Student: The target is a DUF6908 domain-containing protein from Gammaproteobacteria: MKTVFEKNYDLMVKLGIILEDNTVPSYRKSISSGVMDLVVERNELTDGFNDQKCIGFSIAHYFVQCGDLCSDPIMEILYYPDTNMVEAYSFEMSLPPMYEVVYPLPGKVNVKAKKSQNSFLHSWLNNLVAQGHGVKWEDRSAAA

The starting antibody Fv, numbered sequentially along each chain, is: VH: EVQLQESGPSLVKPSQTLSLTCSVTGDRVLFRDWSWIRKFPGNKLEYMGYITMLLLTNYHPSLKSRISITRDTSKNQHYLQLSSVTTEDTATYYCANTKGDYWGEGTLVTVSA VL: DIVLTQSPATLSVTPGDSVSLSCRASQSVRRDLHWYQQKSHESPRLLIKYVDVRMSGIPSRFSGSGSGTDFTLSINSVETEDFGMYFCQQKNEPPYTFGGGTKLEIK

The two are predicted to dock like this:
């Protein structure tokens, strides 16, 4: 039986967030009619975290309120290519304002946040599949 | 509203260590990657390095032996130390988040005997 | 280190003109090319990330294009507040590097 971390990895590959060659594009936007766009953005490389290769990236829905870019939500994700697992690192939301991290200090884990954020991520990824995300991507290279 | 502010000495003598503080308000240092950039006389920008939210650092190779970037999440600050400075380290020093969407005002540091 | 060469070094224009600023990389930076504006006595301001993704609050007259080694920042109908320095930056690989800049000035 797959763990939630392995299931979330599988869903991210299905959605094209993690590519079949185990990479994450630096920036992509998935578009689906009638729903919010999904933005994927890779962070700085984090090679060597816990003696494993680790790739950080965010997934987010954004909206503009009073000229400000707001999130609903944004999650920071840790991807482990050697084991084909992902886990949530943080959850952030602008309305209502919400911040929570899974690893608040070196060597420390917020167990409740780890369970809740990875469960939420699983539900969110399934919703993105149902909404048709991962099929049409905004083509930034053709705009030149 | 996110704001970054550099603080530290404006004059440092050759061979000393330059120490700068970046104070962050409106965001949590724990949640982001943080960078230091400097601008030399003549408008040349140099990306000095960064620290990730996982405490991994990456430094410009020419600085690696004398640079340190650290953070203190309880004070919501991150820091630059540059040891063994020379007059060639005279520059305006900026802190920024690594994504580049928030920058401090910059602080001019002069290295002079 | 990846060298970014910006041209021209100075571009003198009248408000209302449309201009293009060039950034050429010494090797491919794929799409990890970003554009900053810096006005006198101000910090750099990120205008465009990943070649063509305009930052929130940046006017639509700014646009970016290119890939690989050749990149362009375009400003349609320059306004008086647009004068200043423009830098490209690559983040394809450390050390991250900036171009030497293009000064946009009033003719």
């Amino acid at each position: 039986m797959k763990t939630v971390f392995e299931k979330n990895y599988d869903l991210m590959v299905k959605l094209g967030i993690i590519l079949e060659d185990n990479t994450v594009p630096s920036y992509r936007k998935s578009i689906s009619s009638g729903v919010m766009d999904l933005v994927v953005e890779r962070n700085e490389l984090t090679d060597g975290f816990n003696d494993q290769k680790c790739i950080g990236f965010s997934i987010a829905h954004y909206f503009v309120q009073c000229g400000d870019l707001c999130s609903d939500p944004i999650m920071e994700i840790l991807y482990y290519p050697d084991t084909n697992m992902v886990e949530a690192y943080s959850f952030e939301m602008s309305l209502p304002p919400m911040y929570e991290v899974v690893y608040p200090l070196p060597g420390k884990v917020n167990v409740k946040a780890k369970k809740s954020q990875n469960s939420f991520l699983h539900s969110w990824l399934n919703n993105l599949v149902a909404q048709g995300h991962g099929v049409k991507w905004e083509d930034r290279s053709a705009a030149a | 509203e996110v704001q970054l502010q550099e603080s530290g000495p404006s004059l440092v003598k050759p061979s000393q260590t330059l120490s700068l503080t970046c104070s962050v308000t409106g965001d949590r240092v724990l949640f982001r990657d943080w960078s230091w950039i400097r601008k030399f006389p003549g408008n040349k920008l140099e990306y000095m390095g960064y620290i990730t939210m996982l405490l991994l650092t990456n430094y410009h190779p020419s600085l690696k032996s004398r640079i340190s970037i650290t953070r203190d999440t309880s004070k919501n600050q991150h820091y630059l130390q540059l040891s063994s400075v020379t007059t060639e380290d005279t520059a305006t020093y900026y802190c920024a988040n690594t994504k580049g969407d928030y920058w401090g005002e910059g602080t001019l540091v002069t290295v002079s005997a | 280190d990846i060298v970014l060469t910006q041209s021209p070094a100075t571009l003198s224009v009248t408000p209302g003109d449309s201009v293009s600023l060039s950034c050429r990389a010494s090797q491919s930076v794929r799409r990890d090319l970003h554009w900053y504006q810096q006005k006198s006595h101000e910090s750099p301001r990120l205008l465009i990330k990943y070649v063509d993704v305009r930052m929130s609050g940046i006017p639509s007259r700014f646009s970016g294009s290119g890939s690989g080694t050749d990149f362009t920042l375009s400003i349609n109908s320059v306004e008086t507040e647009d004068f200043g320095m423009y830098f490209c930056q690559q983040k394809n690989e450390p050390p991250y590097t900036f171009g030497g800049g293009t000064k946009l000035e009033i003719k």

All structures and binding effects here are computed predictions, not measurements.

The first candidate combines heavy-chain Leu30 to Ile, heavy-chain Thr52 to Val and light-chain Arg31 to Val. What happens?

Tutor: Leu30 in CDR-H1 grazes the target's Tyr89, Val101 and Pro104, and Thr52 in CDR-H2 brushes its Glu44 and Leu45. Arg31 in CDR-L1 rests against target Arg140 and Ser141. The candidate ranks lower, and the starting design remains the baseline. Its placement on the target is too uncertain to read contacts from, and no single substitution can be blamed.

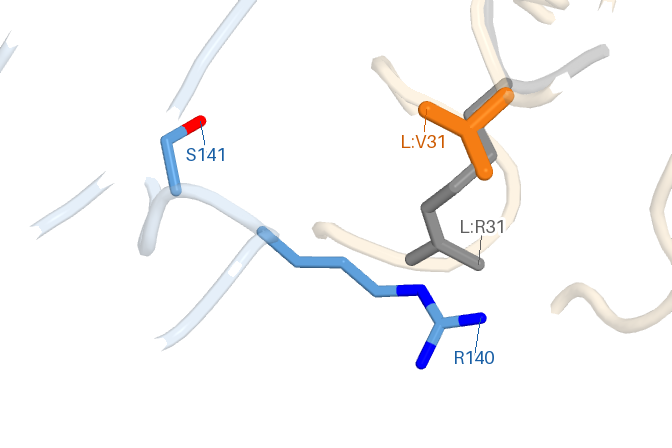
Light-chain Arg31 to Val near target Arg140 and Ser141, with the old side chain gray, the new one orange and target residues blue. Throughout, dashed lines are the polar contacts of just the one model drawn; the text counts only contacts that most of the models share.

Student: What about heavy-chain Thr98 to Ser?

Tutor: Thr98 in CDR-H3 packs against Glu44 in a target loop. The substitution is computed to be favorable and enters the baseline. Serine keeps that contact, while heavy-chain Asp33 trades a like-charge approach to Glu44 for a hydrogen bond to its backbone. Dropping a methyl group may let this loop settle more comfortably.

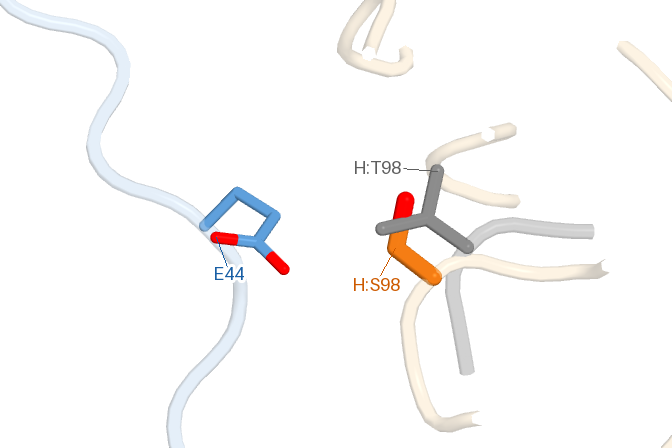
Heavy-chain Thr98 to Ser beside target Glu44.

Student: And heavy-chain Phe31 to Met?

Tutor: In the baseline, this CDR-H1 ring lies against target Tyr99. The candidate is expected to be a stronger binder, so Met31 carries forward. Methionine reaches Ser90, Glu92 and Val101 as well as Tyr99 on the target's strands. A flexible side chain probably follows this surface better than a rigid ring.

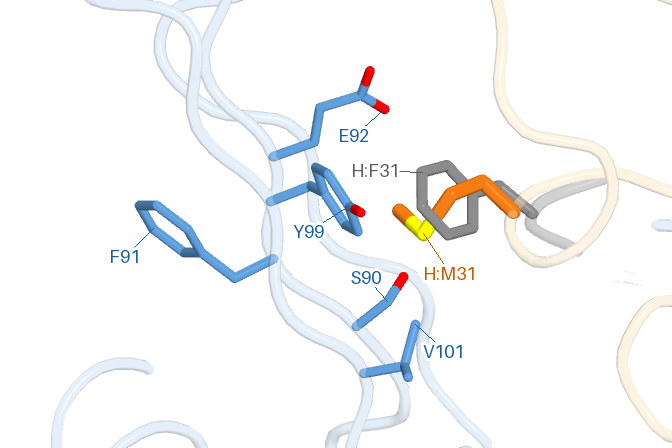
Heavy-chain Phe31 to Met with target Ser90, Phe91, Glu92, Tyr99 and Val101.

Student: Next door, how does heavy-chain Leu30 to Phe fare?

Tutor: Leu30 now packs against target Val101 and Pro104. The candidate ranks lower and is set aside. Phenylalanine keeps Val101 and makes a backbone hydrogen bond to Tyr89, but loses Pro104. The salt bridge from heavy-chain Lys99 to target Glu41 also disappears, so the ring may be nudging the wider interface.

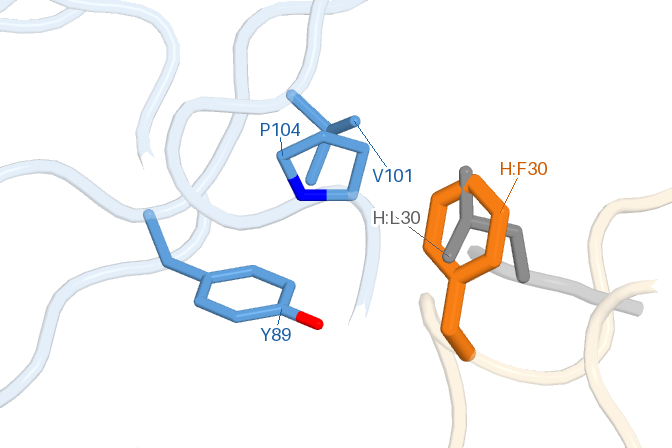
Heavy-chain Leu30 to Phe with target Tyr89, Val101 and Pro104.

Student: What if the heavy chain takes Met31 to Gln, Leu54 to Arg and Ser98 to Asn together?

Tutor: Met31 covers the target patch around Tyr99, and Ser98 touches target Glu44. Leu54 in CDR-H2 sits among the target's Phe49, Leu78 and Tyr89. This is expected to be a much weaker binder, and the baseline stands. Gln31 and Asn98 hydrogen-bond to Tyr99 and Glu44 respectively, but Gln31 loses Ser90 and Glu92. Arg54 leaves Phe49 and Leu78 for Asp47 and Tyr103. Putting a charge into a hydrophobic patch is a plausible cost, though the substitutions are not separated.

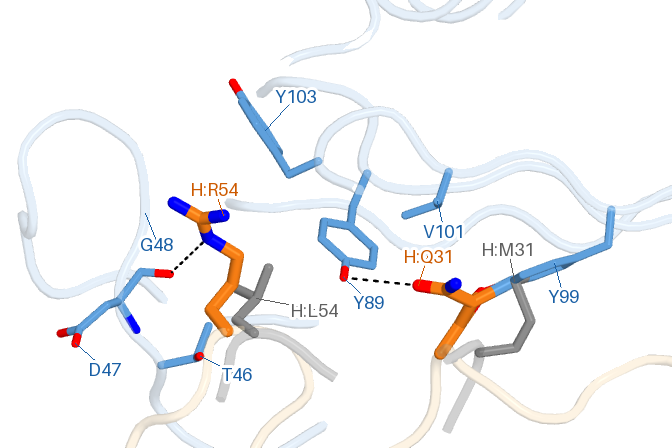
Heavy-chain Leu54 to Arg and Met31 to Gln, with target residues including Asp47, Tyr89, Tyr99, Val101 and Tyr103.

Student: What does heavy-chain Met53 to Trp do?

Tutor: Met53 in CDR-H2 packs against target Glu76 and Tyr89, with a backbone hydrogen bond to the latter. The substitution is computed to be strongly unfavorable and is dropped. Tryptophan gives up those contacts for Leu78, and the antibody shifts on the target. The indole is probably too bulky for the space methionine occupies.

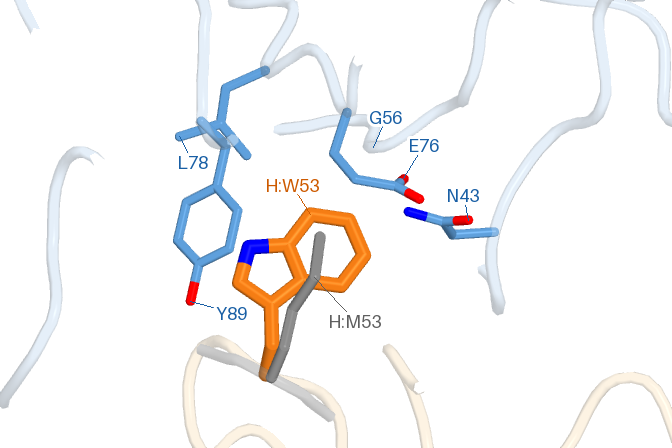
Heavy-chain Met53 to Trp with target Asn43, Gly56, Glu76, Leu78 and Tyr89.

Student: How about light-chain Arg31 to Phe?

Tutor: Arg31 hydrogen-bonds to the backbone of target Arg140 in this baseline. The candidate ranks higher and becomes the new baseline. Phenylalanine packs against Arg140, and heavy-chain Tyr50 and Thr52 gain hydrogen bonds to the target's Leu45 backbone and Thr46, respectively. An aromatic ring may suit an arginine neighbor better than another positive charge does.

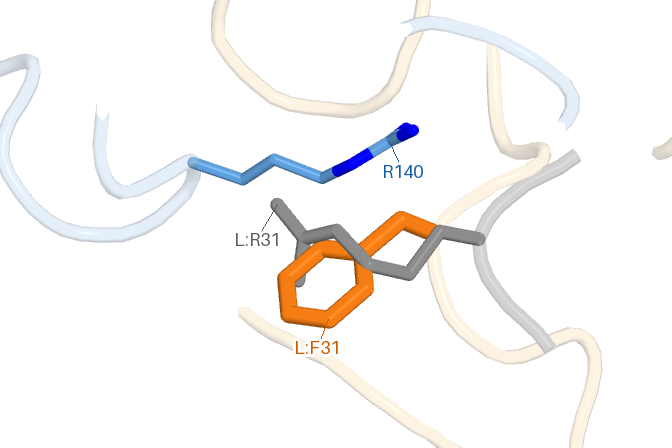
Light-chain Arg31 to Phe beside target Arg140.

Student: With that in place, what does heavy-chain Met53 to Trp give?

Tutor: Met53 still lies against target Glu76 and Tyr89. The candidate ranks far lower, so methionine stays. Tryptophan again touches Leu78 instead, and heavy-chain Thr52 loses its bond to target Thr46. The repeat supports a poor local fit.

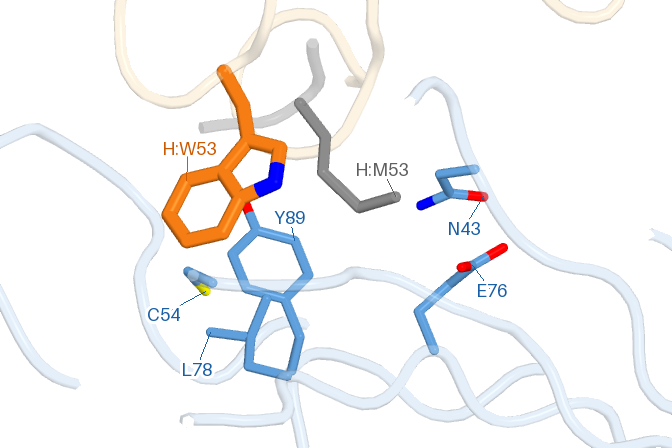
Heavy-chain Met53 to Trp with target Asn43, Cys54, Glu76, Leu78 and Tyr89.

Student: And light-chain Val53 to Leu?

Tutor: Val53 in CDR-L2 contacts target Tyr27. The candidate ranks about level with the baseline, which is retained. Leucine keeps Tyr27 and reaches Arg140 too, but the extra contact brings no evident benefit.

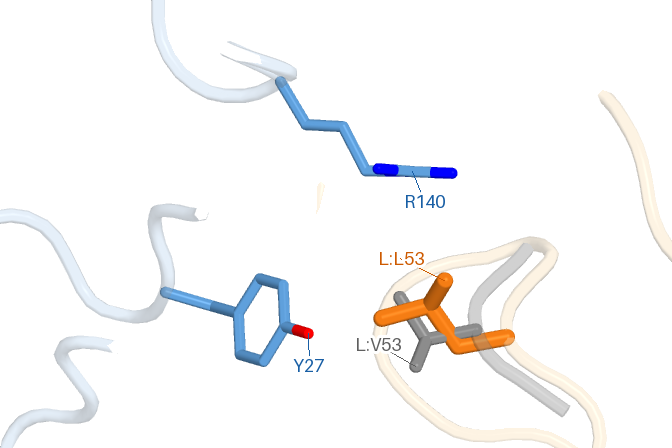
Light-chain Val53 to Leu with target Tyr27 and Arg140.

Student: What comes of heavy-chain Leu56 to Tyr?

Tutor: Leu56 in CDR-H2 lies along target Thr46, Asp47 and Phe49. The substitution is computed to be roughly neutral and is not kept. Tyrosine holds only Thr46. Elsewhere, light-chain Ser56 gains target Leu69, while light-chain Asp32 loses its salt bridge to target Arg42. These changes may offset one another.

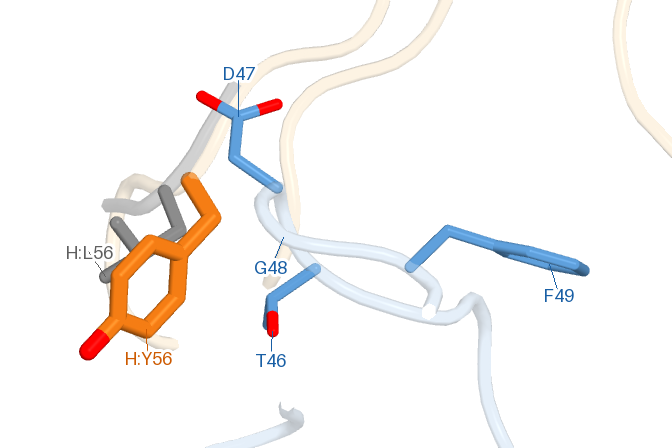
Heavy-chain Leu56 to Tyr with target Thr46, Asp47, Gly48 and Phe49.

Student: What about light-chain Asp32 to Gly?

Tutor: Besides its salt bridge to target Arg42, this CDR-L1 aspartate hydrogen-bonds to target Ser26. The candidate is expected to be a weaker binder, so Asp32 remains. Glycine makes no lasting contact with the target. Losing a carboxylate that serves both a charged and a polar partner is the likely cost.

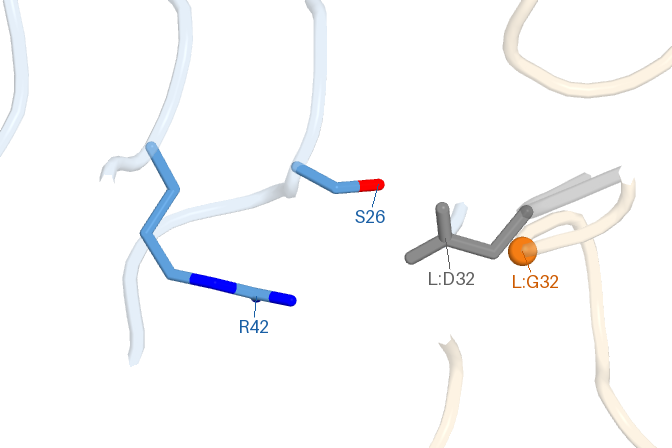
Light-chain Asp32 to Gly with target Ser26 and Arg42.

Student: And light-chain Tyr50 to Ile?

Tutor: Tyr50 in CDR-L2 packs against target Ser26, Tyr27 and Glu41, and hydrogen-bonds to Glu41. This is computed to be unfavorable, leaving the baseline unchanged. Isoleucine keeps Tyr27 and gains a backbone hydrogen bond to Arg140, but loses Ser26 and Glu41. The site seems to suit tyrosine's reach and hydroxyl, which isoleucine lacks.

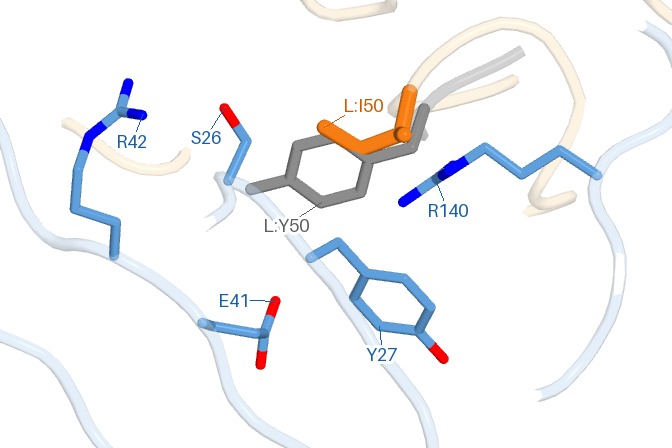
Light-chain Tyr50 to Ile with target Ser26, Tyr27, Glu41, Arg42 and Arg140.

Student: How does heavy-chain Leu56 to Lys compare?

Tutor: The leucine again starts against target Thr46, Asp47 and Phe49. The ranking is essentially unchanged, and so is the baseline. Lysine touches only Thr46 and forms no salt bridge with Asp47. Taken with the tyrosine result, this suggests a tolerant position.

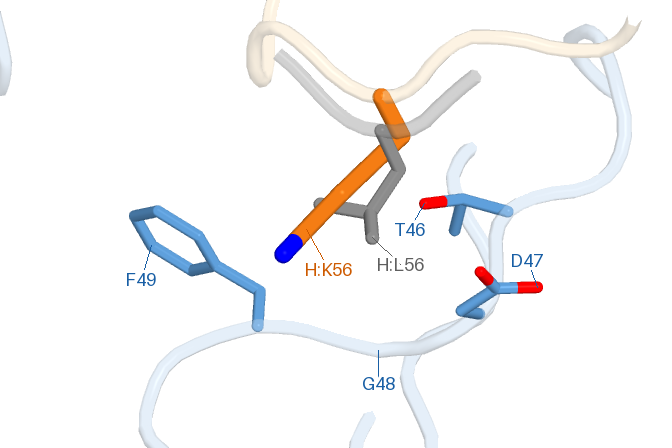
Heavy-chain Leu56 to Lys with target Thr46, Asp47, Gly48 and Phe49.

Student: What about combining heavy-chain Tyr50 to Asn, heavy-chain Leu56 to Thr and light-chain Ser56 to Pro?

Tutor: Heavy-chain Tyr50 in CDR-H2 packs against target Glu44 and hydrogen-bonds to the Leu45 backbone. Leu56 has the contacts just described, and Ser56 in CDR-L2 only skims target Gly67 and Leu69. The candidate is expected to be a stronger binder, and all three substitutions carry forward. Asn50 hydrogen-bonds to Glu44, Thr56 bonds to the Leu45 backbone while keeping Thr46 and Phe49, and Pro56 packs against Leu69. Heavy-chain Asn58 also gains a bond to the Leu45 backbone. Smaller polar side chains may fit this target loop better, but the credit belongs to the combination.

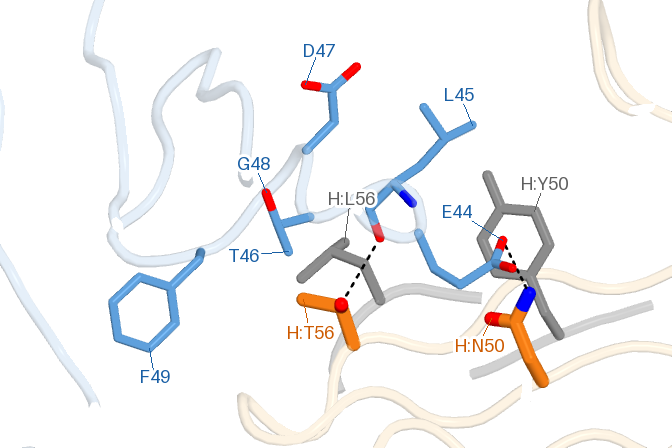
Heavy-chain Leu56 to Thr and Tyr50 to Asn along the target stretch from Glu44 to Phe49.

Student: Which design is best overall?

Tutor: That last candidate, which ranks far above the start and has a confidently predicted interface. It carries heavy-chain Met31, Asn50, Thr56 and Ser98, with light-chain Phe31 and Pro56: VH: EVQLQESGPSLVKPSQTLSLTCSVTGDRVLMRDWSWIRKFPGNKLEYMGNITMLLTTNYHPSLKSRISITRDTSKNQHYLQLSSVTTEDTATYYCANSKGDYWGEGTLVTVSA VL: DIVLTQSPATLSVTPGDSVSLSCRASQSVRFDLHWYQQKSHESPRLLIKYVDVRMPGIPSRFSGSGSGTDFTLSINSVETEDFGMYFCQQKNEPPYTFGGGTKLEIK

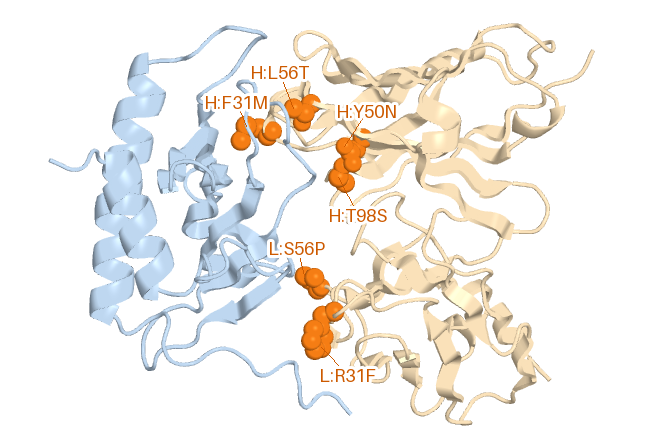
The final complex, with the target pale blue, the binder pale orange and side chains that differ from the start as orange spheres.

Student: So what does this target want from a binder?

Tutor: Around target Glu44 and Leu45, the predictions favor small polar side chains: heavy-chain Ser98 and, as part of a combination, Asn50 and Thr56. On the target's strands, they favor flexible hydrophobic residues, with heavy-chain Met31 over Tyr99 and Val101, Leu30 against Val101 and Met53 against Tyr89. Heavy-chain Leu54 covers target Phe49 and Leu78.

In the light chain, they favor aromatic Phe31 beside target Arg140, acidic Asp32 facing Arg42, and Tyr50 bonding to Glu41. Salt bridges from light-chain Lys49 and Lys91 and heavy-chain Arg32 to target Glu41, Glu44 and Glu92, respectively, also appear in the final model, though none is tested.

The predictions argue against tryptophan at heavy-chain 53, phenylalanine at heavy-chain 30, stripping the polar groups from light-chain 32 or 50 and, less certainly, a charge at heavy-chain 54.